# Nanobody substitutions against a fission yeast mitochondrial protein

The target is C11E3.12, a mitochondrial homolog of the NADH-ubiquinone oxidoreductase 24 kDa subunit from Schizosaccharomyces pombe. The binder, a 122-residue nanobody, sits on helices and loops in the target's N-terminal portion.

Target sequence: MKPIRFFKPENLQLAKAILARYPLRFQSAALVPLLDLAQRQHGTWIPPTAMYEIASLAGVSIDYVHSLILAYPNDFFWRPKKPRVRICNSWMCQQAAEEQGNSNWDSQCRSVATKYGFDVENTGCLGNCFQGPAMWINDKIYGVNTKEKLVDIMEALTQKKN

Starting nanobody: EVQLVESGGGLVQPGGSLRLSCAASGFTFSDYAMGWFRQAPGQEREFVALINWSGGAIDYEDSAKGRFTISRDNAKNTVYLQMNSLKPEDTGVYFCAASYGLWYDSRGYSYWGQGTQVTVSS

Modelled complex:
Amino acid sequence: MKPIRFFKPENLQLAKAILARYPLRFQSAALVPLLDLAQRQHGTWIPPTAMYEIASLAGVSIDYVHSLILAYPNDFFWRPKKPRVRICNSWMCQQAAEEQGNSNWDSQCRSVATKYGFDVENTGCLGNCFQGPAMWINDKIYGVNTKEKLVDIMEALTQKKN
Amino acid sequence: EVQLVESGGGLVQPGGSLRLSCAASGFTFSDYAMGWFRQAPGQEREFVALINWSGGAIDYEDSAKGRFTISRDNAKNTVYLQMNSLKPEDTGVYFCAASYGLWYDSRGYSYWGQGTQVTVSS
């Protein structure tokens, strides 16, 4: 059975060097550094392939690796960060929405964003309210003035059509 | 195809020595940790020794410490078990095994040899 390979060659050597720092009977002590290395290689989270390779290298069960990730929920993530929308509810963005006939704009945005799987929050001024209504989608600021434009943005970001 | 072939077993008197060899083929030997396991009749396979990818880290089951030495030669794709001061309780079939990682449990080993018999008897 072929081993599952996640680590790039240079990071696999680093992983083995990490394991070498701990006694063979206590290789579980290497798991936190290995998970950190895996998350740094992948970006912002630890995919299942990384979990399986770490478990295999360290001689521990996959369940143990998974439980360790869950024990550090502020440091380790086992799936992509959930996408989110932060809707500006400043006075200026509310006025911009009203000028465009969208007095229930917050509710409309929440309905659309939720359908695409985004977490929705309110936020204060984003510094772009004259281009408003403004929102922050996955760390980018958008001026969005119609439901149709929001749907187009959400489809482009998720590659889903609704 | 992957093969692990053990040799060097036999009959020996208590206090004697044997050197087991395991020749590996069909995979990148230096990517794998290697282990030796022993199985006596009517018993489960038991961990004996393990050596990491480079040979830099080694461990043994308690009764083997000080008597057995595991080593590897990555240029020859071979792992060895030097067994000294043999006792009747060392009798069994000795298996070479390969694992991607550092496993004491036999279930962590992906490749197994057919085994070589070691008998320690007067």
């Amino acid at each position: 059975m072929k081993p599952i390979r996640f680590f790039k060659p240079e990071n696999l050597q680093l992983a083995k060097a990490i394991l070498a720092r701990y006694p063979l009977r206590f290789q579980s002590a290497a798991l936190v550094p290995l998970l950190d290395l895996a998350q740094r290689q992948h970006g912002t989270w630890i995919p299942p392939t990384a979990m399986y390779e770490i478990a295999s290298l360290a001689g521990v069960s996959i369940d143990y690796v998974h439980s360790l990730i869950l024990a550090y929920p502020n440091d380790f993530f086992w799936r992509p960060k959930k996408p989110r929308v932060r809707i500006c509810n400043s006075w200026m963005c509310q006025q911009a929405a009203e000028e465009q006939g969208n007095s229930n704009w917050d509710s409309q945005c929440r309905s659309v964003a939720t359908k695409y799987g985004f977490d929705v929050e309110n936020t204060g001024c984003l510094g772009n309210c004259f281009q408003g209504p403004a929102m922050w989608i996955n760390d980018k600021i958008y001026g969005v003035n119609t439901k149709e434009k929001l749907v187009d943005i959400m489809e482009a970001l998720t590659q889903k059509k609704n | 195809e992957v093969q692990l072939v053990e040799s060097g077993g036999g009959l020996v008197q208590p206090g004697g020595s044997l050197r087991l060899s395991c020749a590996a083929s069909g995979f990148t030997f230096s990517d794998y940790a290697m282990g030796w396991f022993r199985q006596a009749p009517g018993q489960e396979r038991e961990f004996v020794a393990l050596i990491n990818w480079s040979g830099g880290a080694i461990d043994y089951e308690d009764s083997a410490k000080g008597r057995f030495t595991i080593s590897r030669d990555n240029a020859k794709n071979t792992v060895y078990l030097q067994m000294n001061s043999l006792k009747p309780e060392d009798t069994g079939v000795y298996f070479c095994a390969a694992s991607y990682g550092l496993w004491y449990d036999s279930r962590g080993y992906s490749y197994w040899g057919q085994g070589t018999q070691v008998t320690v008897s007067s």

The site mixes nonpolar target residues, including Pro3, Leu24 and Leu57, with the charged Arg5, Lys16, Arg25 and Glu53. Numbering is sequential along each chain and follows no antibody scheme.

All structures and binding changes come from a model's assessment of each mutant's predicted interface, not from measurement. Each mutant is made from and compared with the working design, the best so far.

## W103T

What happens when threonine replaces Trp103 in CDR3? The modelled interaction gets much weaker. Trp103 lies against target Ser56, Gly59 and Val60 and hydrogen-bonds to the Ser56 backbone, whereas the mutant cannot be placed reliably. Threonine is probably too short to do both jobs.

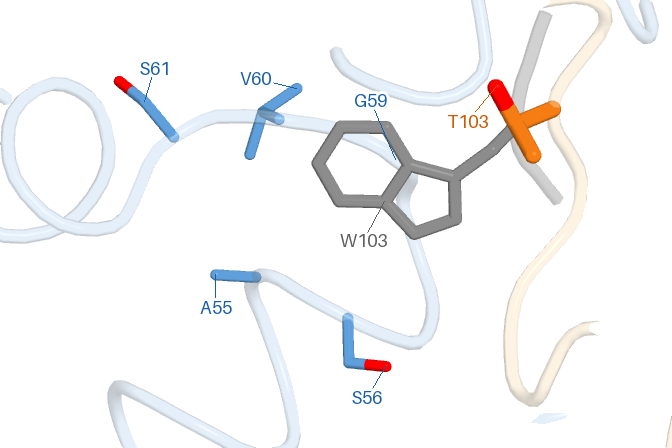
W103T near target Ser56, Gly59 and Val60, with the old side chain gray, the new one orange and target residues blue. Only one of the repeated predictions is pictured each time, with dashes for its possible hydrogen bonds; some don't hold up in repeat predictions, and the text doesn't count them.

## A57G

How does glycine compare with alanine at CDR2 position 57? It is computed to be strongly unfavorable. Ala57 rests on target Leu24, which glycine hardly reaches. Binder Leu102 also loses Leu24, and the binder's Tyr60 backbone loses its hydrogen bond to target Arg25. New contacts, including a salt bridge from binder Asp31 to target Lys16, do not compensate. Losing the methyl group may both reduce packing and loosen the loop.

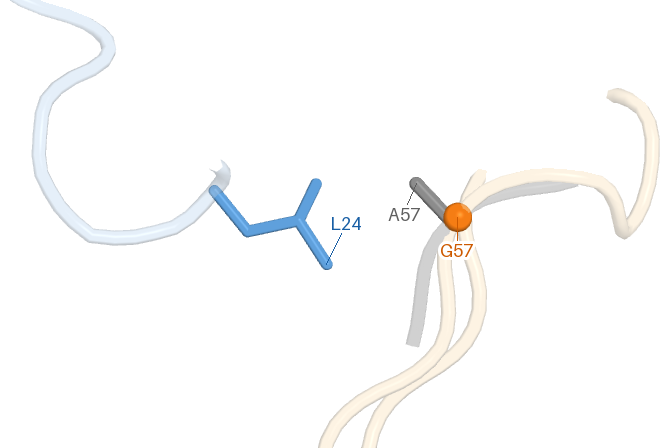
A57G beside target Leu24.

## Y100W

What does tryptophan do in place of CDR3's Tyr100? The modelled interaction gets stronger, and Y100W joins the working design. Both residues touch target Pro3, Arg5 and Leu57 and hydrogen-bond to Glu53. Tryptophan gives up packing against Glu53 and a hydrogen bond to Arg5 but reaches target Leu12, suggesting that its larger ring covers this patch better. The backbone of binder Asp31 also gains a hydrogen bond to target Lys16.

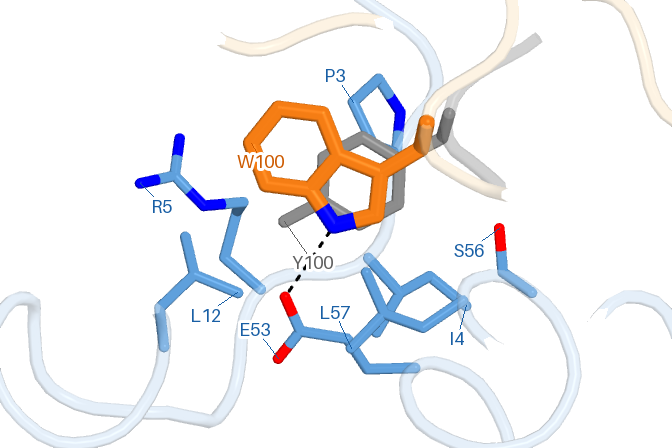
Y100W among target Pro3, Arg5, Leu12, Glu53 and Leu57.

## W53Y

What does tyrosine do in place of CDR2's Trp53? This substitution is computed to be highly unfavorable. Trp53 leans on target Lys16, while the mutant has no dependable pose. The broad indole may cover the lysine's hydrocarbon stem in a way that one ring cannot.

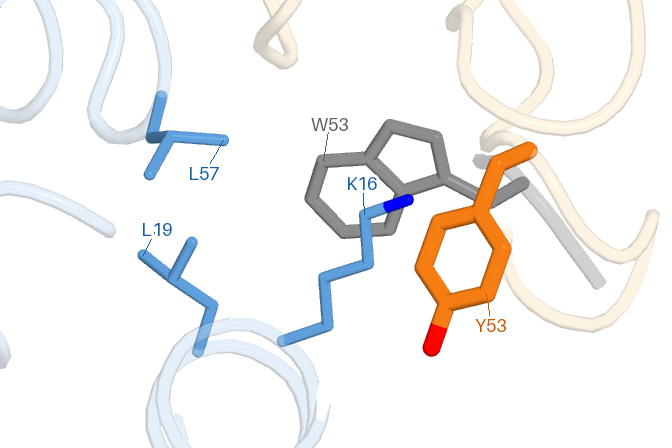
W53Y near target Lys16, Leu19 and Leu57.

## D31N

Does changing Asp31 in CDR1 to its neutral amide matter? The modelled interaction becomes far weaker. Asp31 hydrogen-bonds to target Lys16 through its backbone, which asparagine retains, so that contact does not explain the mutant's uncertain placement. Attraction between the acid and the nearby lysine may contribute.

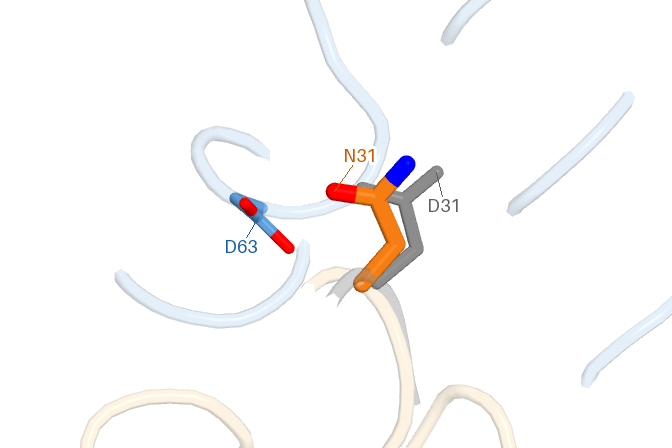
D31N with target Asp63, the old binder overlaid on the new pose.

## D31H

How does histidine fare at the same position? D31H is also computed to be very unfavorable. No trustworthy pose remains to show whether the bond to target Lys16 survives. Both replacements remove a negative charge, consistent with an electrostatic role for Asp31.

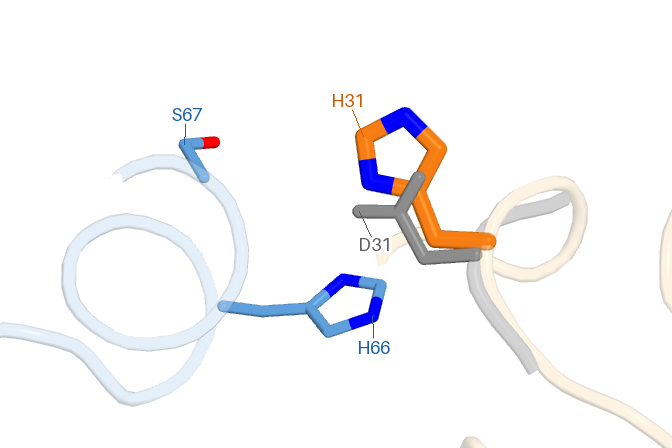
D31H with target His66 and Ser67, the old binder superimposed on the new pose.

## I58A

What follows from shortening Ile58 in CDR2 to alanine? The substitution is computed to be favorable and is carried forward. Either residue only grazes target Leu24, so the contacts do not explain the gain.

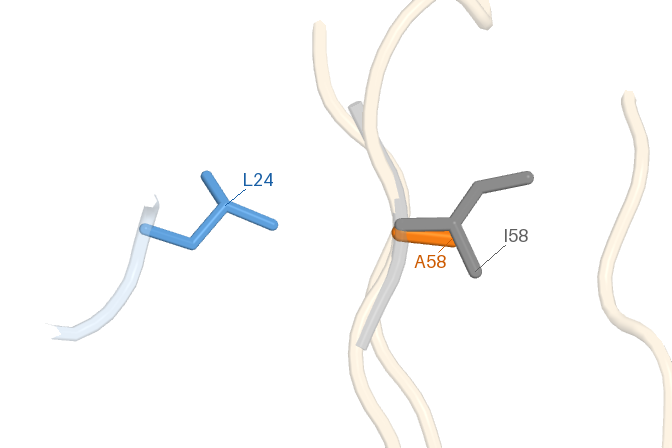
I58A near target Leu24.

## W53G and S110F

What if CDR2's Trp53 becomes glycine and CDR3's Ser110 becomes phenylalanine? The modelled interaction weakens sharply. In the working design, Trp53 covers target Lys16 and Leu19, and Ser110 hydrogen-bonds to the backbone of target Met1. The mutant lacks both the indole and the hydroxyl, and its placement is unreliable. Either substitution could be responsible.

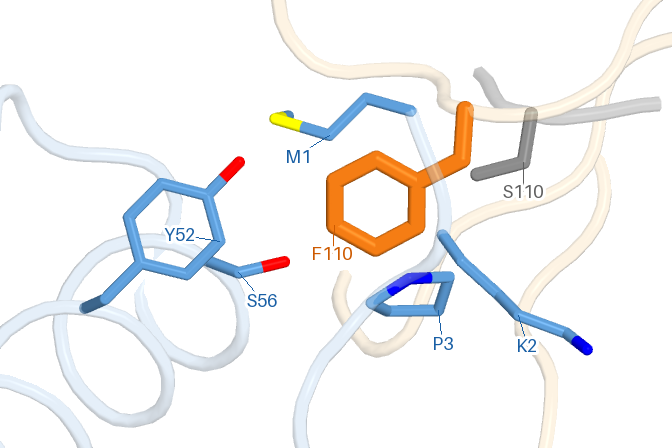
S110F near target Met1, Lys2, Pro3, Tyr52 and Ser56.

## S30D and A57V

How does aspartate at CDR1 position 30 combine with valine at CDR2 position 57? The pair is computed to be strongly unfavorable. Beforehand, Ser30 brushes target Lys16 and Ala57 meets target Leu24; afterward, the binding arrangement is uncertain. Branched valine might crowd the leucine, but its effect cannot be separated from that of S30D.

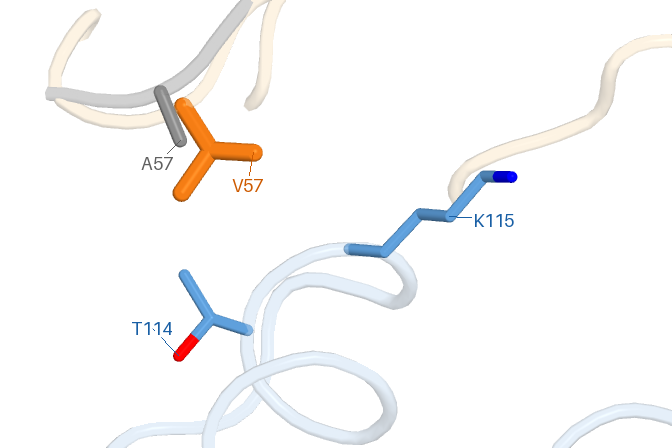
A57V with target Thr114 and Lys115, the old binder overlaid on the new pose.

## A57N, W100Y and G101N

What results from asparagines at binder positions 57 and 101, with tyrosine restored at 100? The modelled interaction gets far weaker. Ala57 had rested on target Leu24, and Gly101 in CDR3 had skimmed target Ser56 and Leu57, but the mutant has no reliable pose. W100Y reverses an earlier predicted gain, and the asparagines may fit poorly where small residues sat. Each substitution's share is unknown.

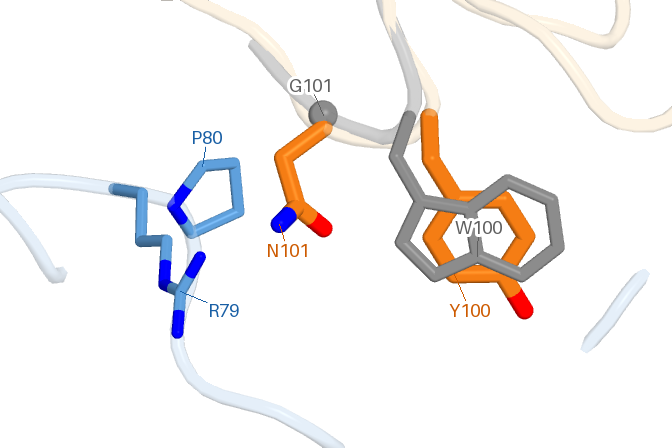
W100Y and G101N with target Arg79 and Pro80, the old binder superimposed on the new pose.

## N52T, A57S and S110N

What results from threonine at 52 and serine at 57 in CDR2, with asparagine at 110 in CDR3? The modelled interaction gets slightly stronger, and all three enter the working design. Ser57, still small, preserves the packing against target Leu24, which Thr52 now lightly touches where Asn52 had no steady contact. Asn110 keeps a hydrogen bond to the backbone of target Met1 and adds one between the two backbones. Binder Tyr32 also settles against target Pro3. The small gain cannot be assigned to any one substitution.

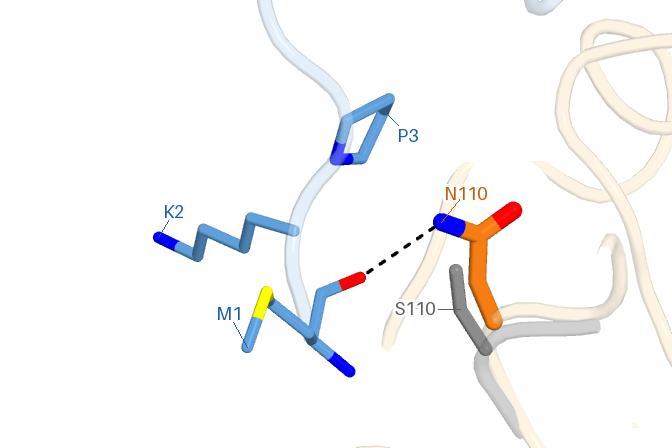
S110N beside target Met1, Lys2 and Pro3.

## W100K

How does lysine compare with the binder's Trp100? It is computed to be unfavorable by a wide margin. Tryptophan spans target Pro3, Arg5, Leu12 and Leu57, whereas the mutant's position is unresolved. Lysine could in principle pair with target Glu53, but it lacks a flat packing surface and may be repelled by Arg5.

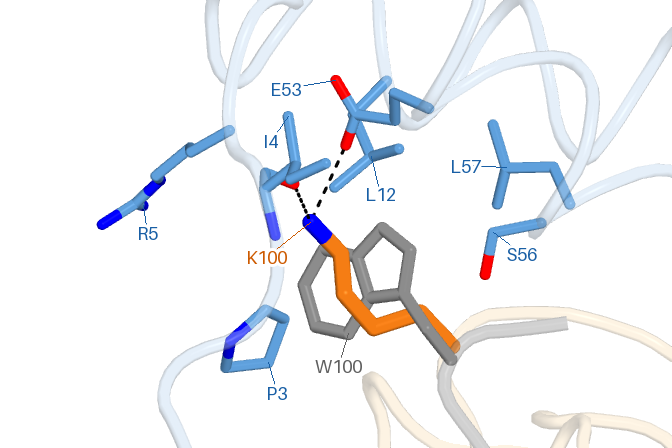
W100K among target Pro3, Arg5, Leu12, Glu53 and Leu57.

## W100V

What about nonpolar valine at that position? Again the modelled interaction gets much weaker. Valine retains only target Pro3, losing Arg5, Leu12, Leu57 and the hydrogen bond to Glu53. Binder Tyr32, Leu102 and Asn110 each lose a contact too. Hydrophobicity without reach appears insufficient here.

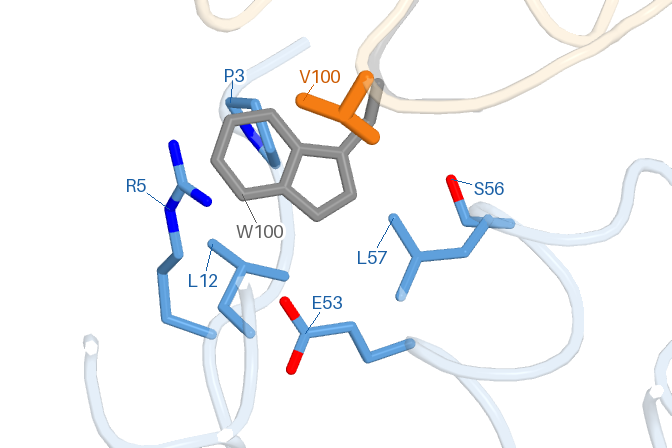
W100V with target Pro3, Arg5, Leu12, Glu53 and Leu57.

## Y104R and N110Y

What happens with arginine at 104 and tyrosine at 110 in CDR3? The combination is computed to be unfavorable and is not kept. Tyr104 lies against target Leu24 and Arg25, while arginine loses that packing and brings a like charge near Arg25. Tyr110 trades the bonds to target Met1 for contact with Pro3 and a hydrogen bond to Ser56. Other contacts shift both ways: binder Asp62 gains a salt bridge to target Arg25, while binder Tyr32 and Leu102 lose packing. Charge repulsion is a plausible cause, though neither substitution is tested alone.

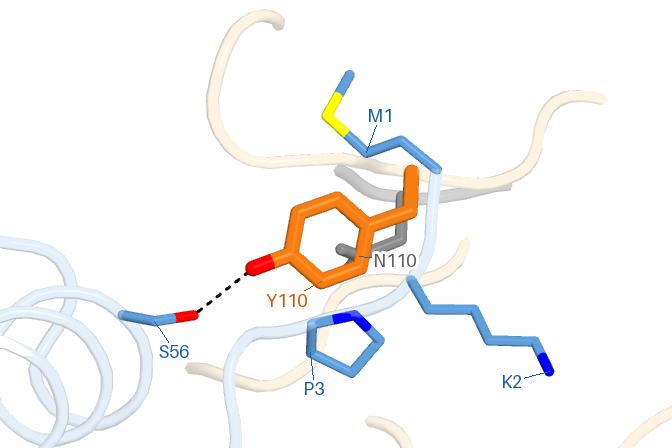
N110Y near target Met1, Lys2, Pro3 and Ser56.

## N52T, A57S, I58A, Y100W and S110N together

The best design carries these five substitutions. Its interface is confidently predicted, and its modelled interaction is far stronger than the starting nanobody's.

Final sequence: EVQLVESGGGLVQPGGSLRLSCAASGFTFSDYAMGWFRQAPGQEREFVALITWSGGSADYEDSAKGRFTISRDNAKNTVYLQMNSLKPEDTGVYFCAASWGLWYDSRGYNYWGQGTQVTVSS

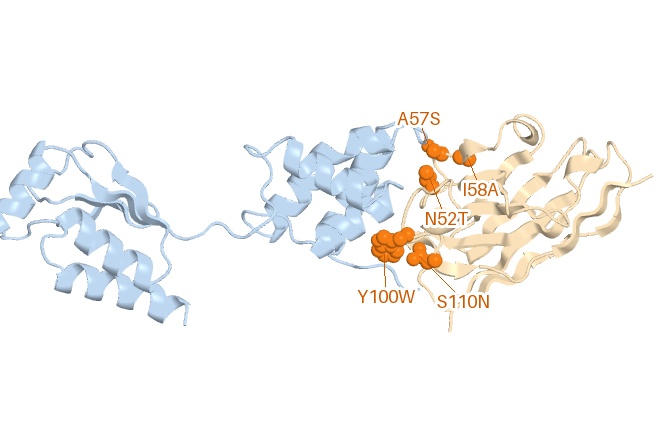
The whole final complex, with the target pale blue, the binder pale orange and side chains that differ from the start as orange spheres.

## What this target wants from a binder

The predictions favor large aromatics at the main contacts: binder Trp100 across target Pro3, Arg5, Leu12 and Leu57, binder Trp103 against target Ser56, Gly59 and Val60, and binder Trp53 over target Lys16 and Leu19.

Around target Leu24 and Arg25, the favored designs have alanine or serine at binder position 57, packing from Leu102 and Tyr104, and a salt bridge from Asp59, although Leu102 and Asp59 are never varied. The predictions also prefer aspartate at binder position 31 and alanine over isoleucine at 58, and they accommodate serine or asparagine at 110 to bond with the target's Met1 backbone.

They argue against shrinking any of the three tryptophans, neutralizing Asp31 or putting glycine at binder position 57. Valine or asparagine at 57 and a positive charge at 104 also look best avoided, though that evidence comes only from combined substitutions.